# An antibody interface on a DUF2132 protein

The binder, an antibody Fv, covered a largely helical surface of a DUF2132 domain-containing protein, together with an adjoining loop. Leucines and a phenylalanine lay there among polar and charged side chains.

Target sequence: MHHDPLHGVKLAEILTLLEKTLGWKTMGETLNINCFINHPRLKSSLTFLRKTPWARTKVEILYLKTFHAHHPATKKLVRNLIEQKKNNTPQKAPEADTFNWPNLKNK

Starting heavy and light chains: VH: QVQLVQSGAEVKKPGASVKVSCKASGYDFIYTLMHWVRQAPGQRLEWMGDIVVITGSAGYNQKFKGRVTITRDTSASTAYMELSSLRSEDTAVYYCARLKNFVLASWGQGTLVTVSS VL: DIVMTQSPLSLPVTPGEPASISCRSRQSLQEDDGIIKLAWYLQKPGQSPQLLIYKASDRASGVPDRFSGSGSGTDFTLKISRVEAEDVGVYYCFQYASPPLTFGGGTKLEIK

Co-folded model of the target and the binder:
Amino acid sequence: MHHDPLHGVKLAEILTLLEKTLGWKTMGETLNINCFINHPRLKSSLTFLRKTPWARTKVEILYLKTFHAHHPATKKLVRNLIEQKKNNTPQKAPEADTFNWPNLKNK
Amino acid sequence: QVQLVQSGAEVKKPGASVKVSCKASGYDFIYTLMHWVRQAPGQRLEWMGDIVVITGSAGYNQKFKGRVTITRDTSASTAYMELSSLRSEDTAVYYCARLKNFVLASWGQGTLVTVSS
Amino acid sequence: DIVMTQSPLSLPVTPGEPASISCRSRQSLQEDDGIIKLAWYLQKPGQSPQLLIYKASDRASGVPDRFSGSGSGTDFTLKISRVEAEDVGVYYCFQYASPPLTFGGGTKLEIK
């Protein structure tokens, strides 16, 4: 039973409202998301968020706290998203690549 | 050049209501929150509540439970705070303040409301 | 409610000398994001409050660098390196970590 402020809301709408309200710099500093700080653009930021669940969850939490702070479902939704973020945040960045020797048989 | 211009001072009797207005200019009114803070003579600042301007959703300090109503008119770039069932203890200067960077960055000039018999 | 306690209540200062104001919160003001939700305001006589410091240590636009904030957890300090006559007024700390938002009791800075 999900009558919540996230239902039916497109990620592009969330990002547009947040950007108009807080600006890219404030978003990037608050969320610790570099693509909002370094040459931010709507299209590239959407692409990043669609591929990056932990970052998308941070954005959804900020949206709820910014625009739906007084909605009765918000506290529970934020708590659930925090739990989801903990499960989806990579505990290990992709390891620094070890040097890979060229495959001598492949040409 | 953000400006928050509040309505003028008011004198009220106990039991009446007062509605203070706060007209905003110099920024995009709908993409922020407006807060209301009061200060009784010689006392600290006291937060009353806020409104999410784009949605119209308001939240209140429980101390004022049921006596305060915060609204806005987006076409007039104006926020309102109404305090009902006035008591002498409600004598205070009432401020609107705009949220920026999660803090109350710009303040109106204040509206003195005097409640006396 | 997060109680905010300031000291001293009154602070007479000779012009050109430093001043220091303490603020203590009943609860930590540090959020999961690592951001400290503590601000300082100055209310000059007859005026609205004006923002000096936010995030415990970040100066607001136009605030002179003689004002600095520090602290973490529950213990915060505002310092003025050289007090000027225009600095007279009441200083308030303010927490924006948890509703209801709350202010300290104020510290009146005055020239002696």

Residues are numbered sequentially along each chain, not by an antibody scheme. All structures and binding outcomes here were predicted by a model, not measured.

Initially, heavy Tyr31 lay against target Lys20 and Thr21, heavy Val52 and Ile54 against target Phe67, and heavy Phe102 against target Leu22, Thr30 and Leu62. Heavy Asp50 and the backbone of heavy Gly59 hydrogen-bonded to target His70, while light Lys55 formed a salt bridge with target Glu29.

## Heavy CDR-H2

The first mutant changed heavy threonine 55 to phenylalanine; the threonine had only grazed target Phe67. It was predicted to bind better and became the baseline, the best design so far, on which subsequent mutants were built and judged. The ring packed against target Leu17, Phe67 and His68, although heavy Ile54 lost Phe67. It probably buried nonpolar surface beyond threonine's reach.

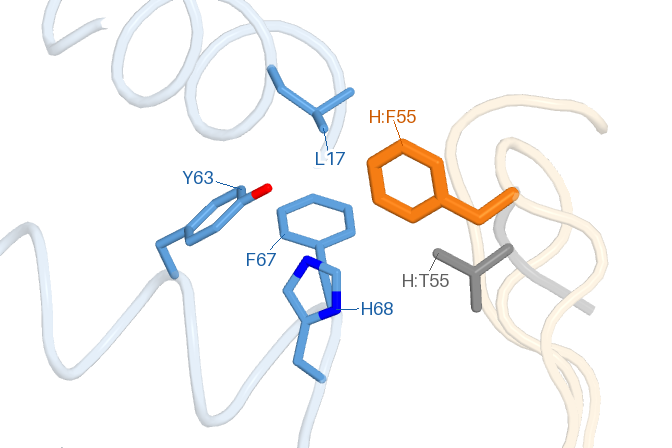
Heavy threonine 55 (gray) to phenylalanine (orange), with target Leu17, Tyr63, Phe67 and His68 in blue. The close-ups each come from a single predicted structure, whose polar contacts are dashed; only those that persist from model to model count as bonds in the text.

Next door, heavy isoleucine 54 to valine shortened a side chain resting on target Leu17. Predicted binding was about the same, so isoleucine stayed. In a shifted pose, valine reached target Leu17 and Phe67, suggesting that either branched hydrophobic residue could serve.

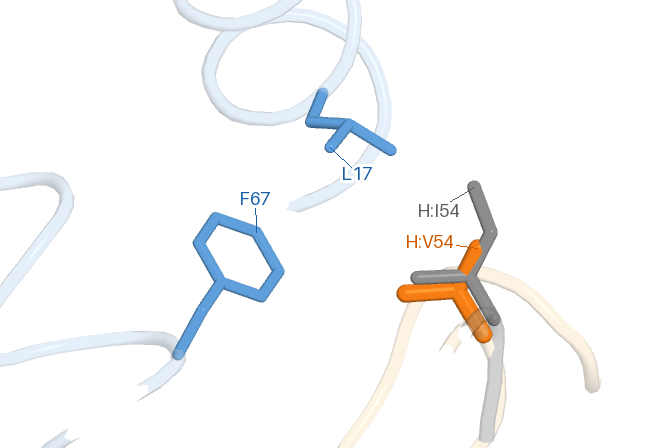
Heavy isoleucine 54 to valine, with target Leu17 and Phe67.

Heavy glycine 59 to histidine added a ring where the baseline just brushed target His70. By the model, this mutant was far less likely to bind. The new histidine packed against His70, but the pose moved, heavy Asp50 lost its hydrogen bond to that residue, and heavy Phe55 left target Leu17. The added contact apparently came at the expense of better ones.

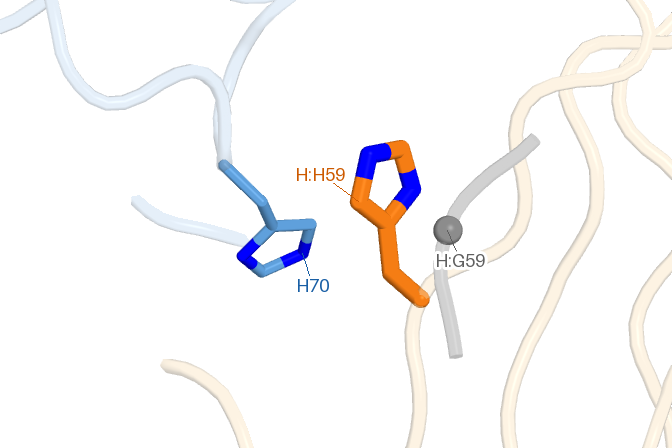
Heavy glycine 59 to histidine, beside target His70.

Heavy aspartate 50 to tyrosine replaced the side chain hydrogen-bonded to target His70. The prediction hardly changed, and aspartate was retained. Tyrosine preserved the bond and, in an altered pose, met target Trp101 and Leu104. The hydrogen bond may have mattered more than the charge.

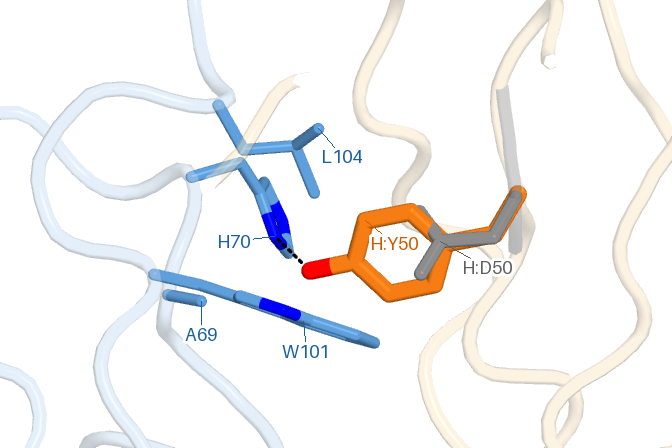
Heavy aspartate 50 to tyrosine, with target His70, Trp101 and Leu104 and the old binder overlaid on the new pose.

Heavy glycine 59 to alanine added only a methyl group where glycine skimmed target His70. The mutant was predicted to bind worse. Alanine packed against His70, so the contacts alone did not explain the decline; perhaps the position needed glycine's small size or backbone freedom.

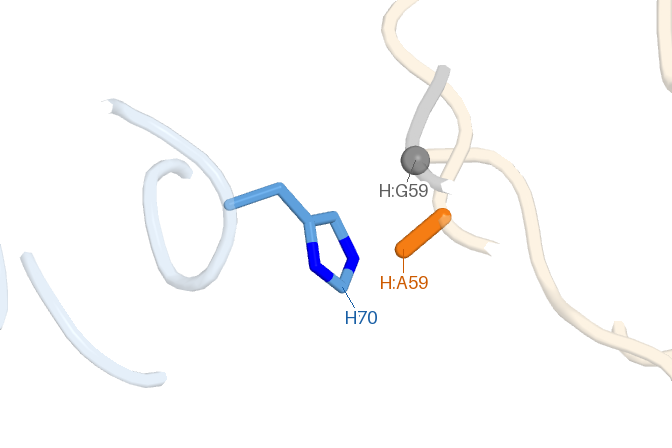
Heavy glycine 59 to alanine, beside target His70.

## Heavy CDR-H3

Heavy phenylalanine 102 to aspartate replaced a ring lying against target Leu22, Thr26, Thr30 and Leu62. The model made this design less likely to bind. The pose shifted, and aspartate kept only a marginal contact with Leu22. Burying a carboxylate is costly, which probably made it a poor partner for these leucines.

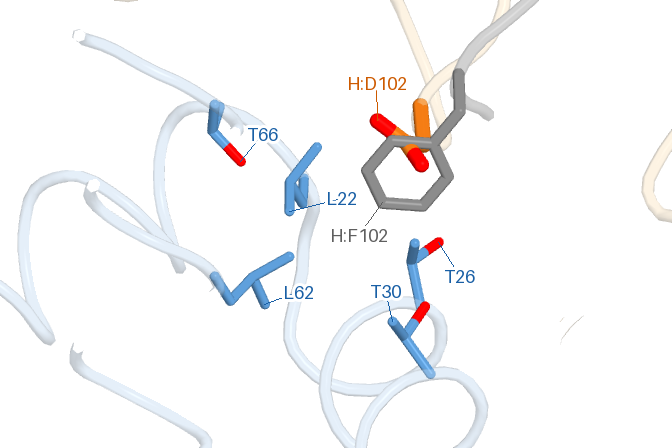
Heavy phenylalanine 102 to aspartate, with target Leu22, Thr26, Thr30 and Leu62.

Against that same patch, the next substitution was heavy phenylalanine 102 to leucine. This mutant was predicted to bind better, and Leu102 joined heavy Phe55 in the baseline. Leucine held target Leu22, Thr30 and Leu62 but not Thr26, while heavy Leu33 gained packing against target Thr21 and Phe67. A smaller hydrophobic side chain may have let the neighboring loop settle closer.

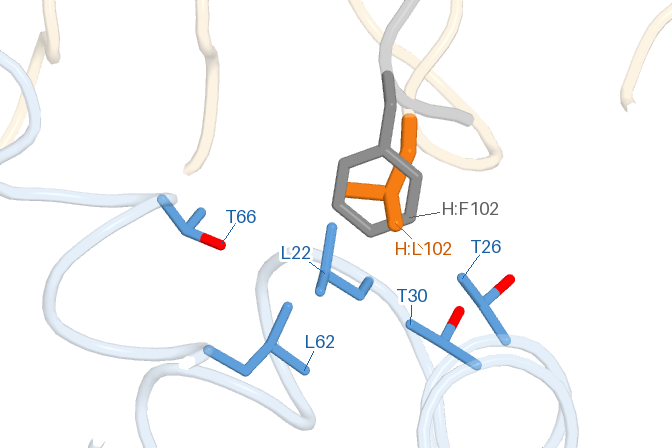
Heavy phenylalanine 102 to leucine, with target Leu22, Thr26, Thr30 and Leu62.

## Light CDR-L3 and heavy CDR-H1

Light serine 98 to aspartate altered a CDR-L3 residue with no consistent target contact. The mutant was about as likely to bind, by the model, and was set aside. Aspartate found no stable partner either.

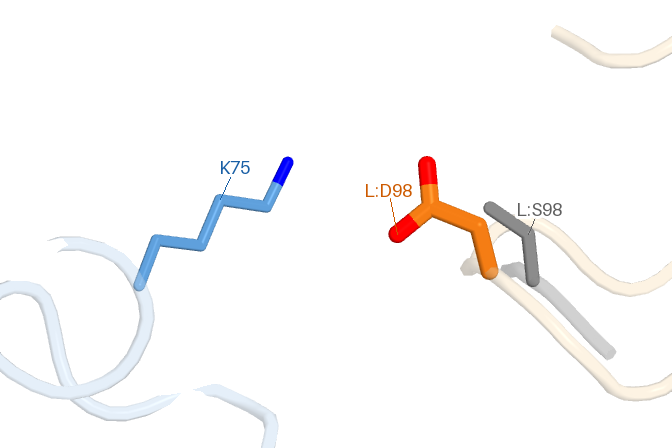
Light serine 98 to aspartate, with target Lys75.

In CDR-H1, heavy leucine 33 to phenylalanine enlarged the residue now touching target Thr21 and Phe67. Predicted binding was worse. The ring kept those contacts and added target Thr66, and the heavy Gly59 backbone bonded to target His70. However, the pose changed and heavy Leu102 lost target Thr30, suggesting that the ring disturbed packing nearby.

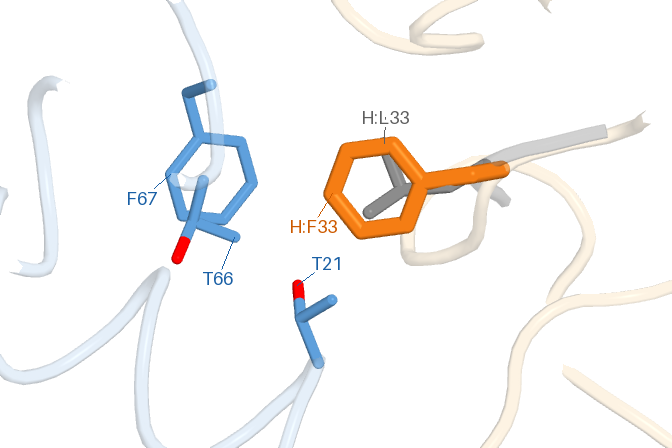
Heavy leucine 33 to phenylalanine, with target Thr21, Thr66 and Phe67 and the old binder overlaid on the new pose.

Heavy leucine 33 to valine instead shortened the side chain facing target Thr21 and Phe67. This left predicted binding essentially unchanged, and leucine remained. Valine only grazed target Thr21 and Thr66, so close packing here seemed dispensable.

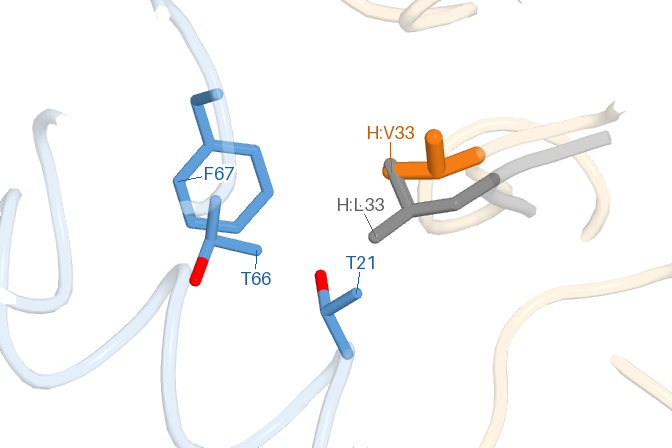
Heavy leucine 33 to valine, with target Thr21, Thr66 and Phe67.

## Heavy CDR-H2 and CDR-H1

Heavy glycine 59 to alanine recurred on the newer baseline, where glycine still scarcely met target His70. Again the mutant was predicted to bind worse. Alanine rested against His70 while heavy Leu33 lost target Thr21, hinting that even a methyl group had effects beyond its own loop.

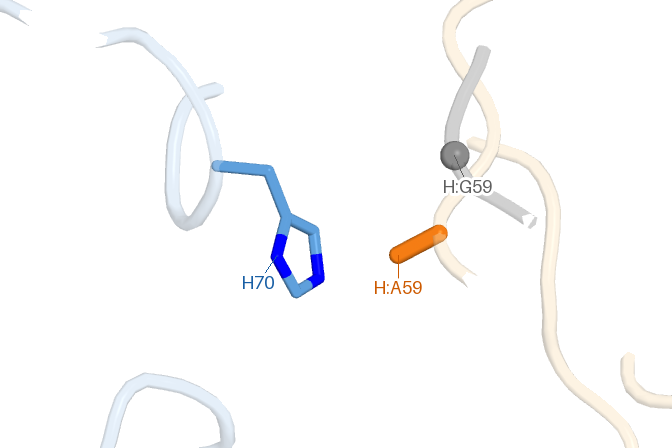
Heavy glycine 59 to alanine, next to target His70.

Heavy glycine 59 to arginine put a long, positive side chain at that faint contact with target His70. By the model, it was less likely to bind. Arginine packed against the histidine, but the binder shifted and heavy Leu33 left target Thr21 and Phe67, possibly reflecting crowding.

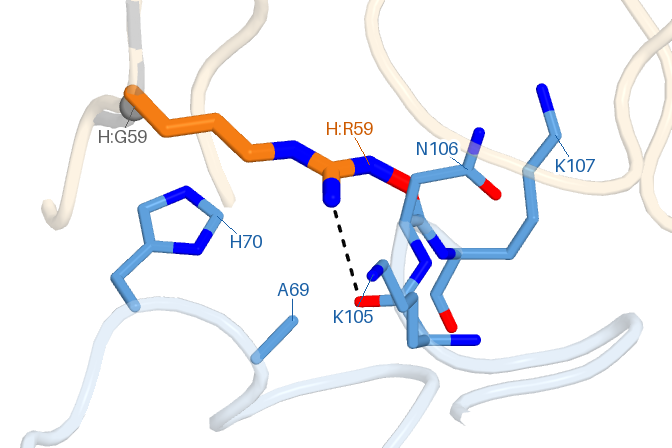
Heavy glycine 59 to arginine, with target Ala69, His70, Lys105, Asn106 and Lys107.

Heavy isoleucine 54 to aspartate introduced a charge where isoleucine leaned on target Leu17. The mutant was predicted to bind far worse. Aspartate hardly reached Leu17, and heavy Leu33 lost target Thr21. Since valine had been tolerated, hydrophobic character probably mattered more than exact size.

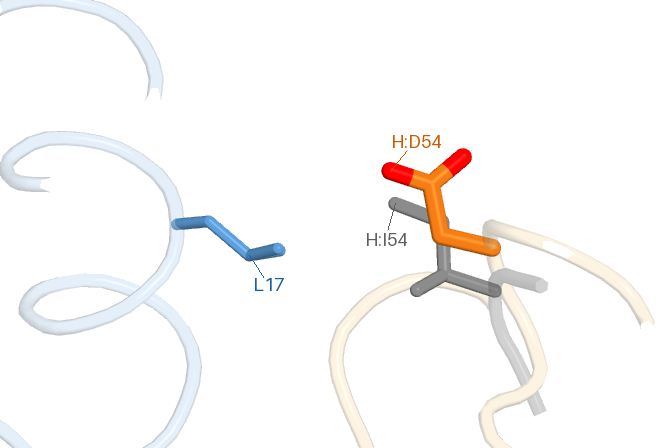
Heavy isoleucine 54 to aspartate, beside target Leu17.

Heavy glycine 59 to glutamate placed a negative charge where glycine brushed target His70. This design was far less likely to bind, by the model. Glutamate both packed against and hydrogen-bonded to His70, while heavy Leu33 lost target Thr21. An attractive new bond apparently could not repay the cost of replacing glycine, though the contacts left the size of the drop unexplained.

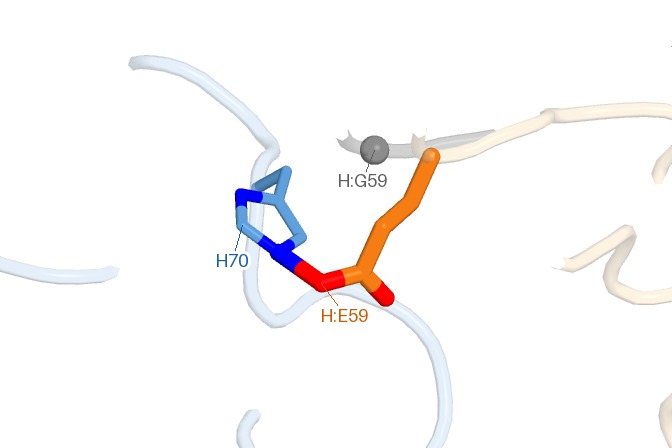
Heavy glycine 59 to glutamate, beside target His70.

Heavy leucine 33 to proline exchanged the side chain on target Thr21 and Phe67 for a rigid ring. Binding was predicted to be worse. Proline only skimmed target Thr21 and Thr66. The backbones of heavy Tyr31 and Gly59 gained hydrogen bonds to target Thr21 and His70, respectively, and heavy Ile54 reached target Phe67. Yet heavy Leu102 lost target Thr30, a possible cause, since that also happened with phenylalanine here but not with valine.

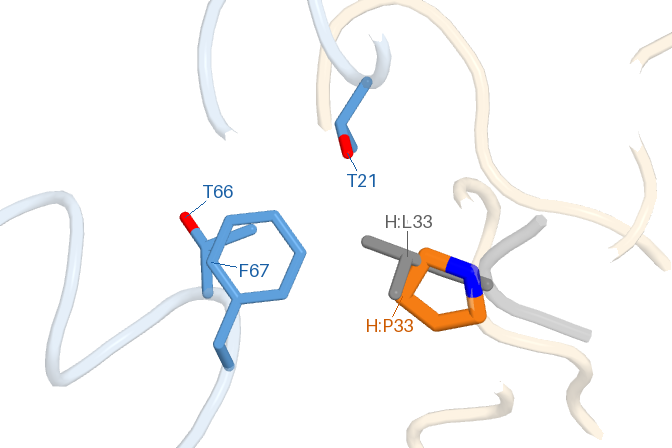
Heavy leucine 33 to proline, with target Thr21, Thr66 and Phe67.

## Light CDR-L1 and CDR-L3

Light aspartate 32 to tryptophan changed a CDR-L1 residue with no consistent target contact. The mutant was more likely to bind, by the model, and became the baseline. Tryptophan lay against target Leu31, Lys58, Ile61, Leu62 and Lys65. Its broad indole ring probably covered both the aliphatic residues and the lysines' hydrocarbon stems, extending the interface.

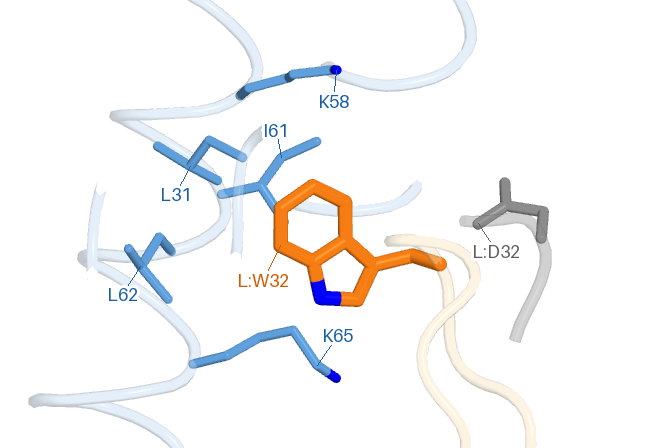
Light aspartate 32 to tryptophan, with target Leu31, Lys58, Ile61, Leu62 and Lys65 and the old binder overlaid on the new pose.

Light serine 98 to aspartate was repeated on this baseline, with serine still lacking a lasting target contact. Predicted binding stayed about level, so serine was kept. Aspartate again engaged nothing steadily, presumably lying too far from the target.

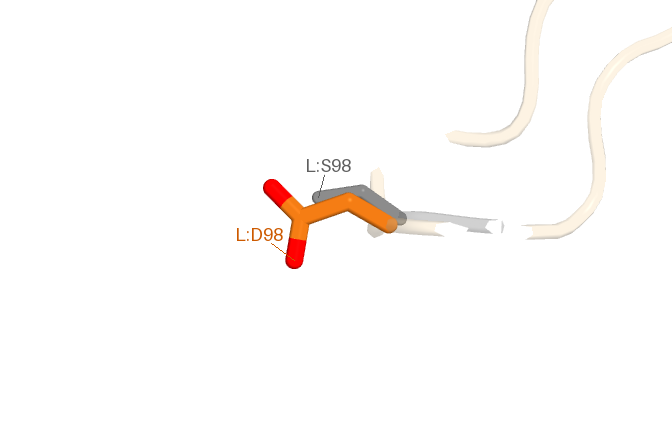
Light serine 98 to aspartate, with no target residue near enough to draw.

## The whole interface

The best design combined heavy threonine 55 to phenylalanine, heavy phenylalanine 102 to leucine and light aspartate 32 to tryptophan. It was predicted to bind far better than the starting design, with a confidently modelled interface.

Final sequences: VH: QVQLVQSGAEVKKPGASVKVSCKASGYDFIYTLMHWVRQAPGQRLEWMGDIVVIFGSAGYNQKFKGRVTITRDTSASTAYMELSSLRSEDTAVYYCARLKNLVLASWGQGTLVTVSS VL: DIVMTQSPLSLPVTPGEPASISCRSRQSLQEWDGIIKLAWYLQKPGQSPQLLIYKASDRASGVPDRFSGSGSGTDFTLKISRVEAEDVGVYYCFQYASPPLTFGGGTKLEIK

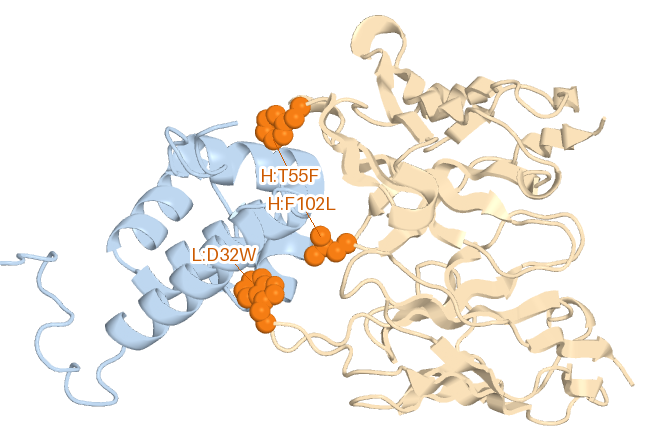
The final complex, with the target pale blue, the binder pale orange and the substituted side chains as orange spheres.

The predictions favored hydrophobic side chains fitted to the target's nonpolar patches. These were an aromatic ring at heavy 55 over target Leu17, Phe67 and His68; isoleucine or valine at heavy 54; leucine at heavy 102 against target Leu22, Thr30 and Leu62; and tryptophan at light 32 around target Ile61. Heavy Tyr31 and Val52 added packing near target Leu17 and Phe67, respectively.

Polar contacts accompanied them: heavy Asn101 hydrogen-bonded to target Thr26, and light Glu31 formed a salt bridge with target Lys65, although neither binder position was varied. Target His70, flanked by heavy Trp47 and light Pro99, accepted either aspartate or tyrosine as a hydrogen-bond partner at heavy 50.

The predictions disfavored aspartate at heavy 54 or 102, phenylalanine or proline at heavy 33, and every replacement tried for heavy Gly59, where glycine was preferred even to side chains that made more contact with the target.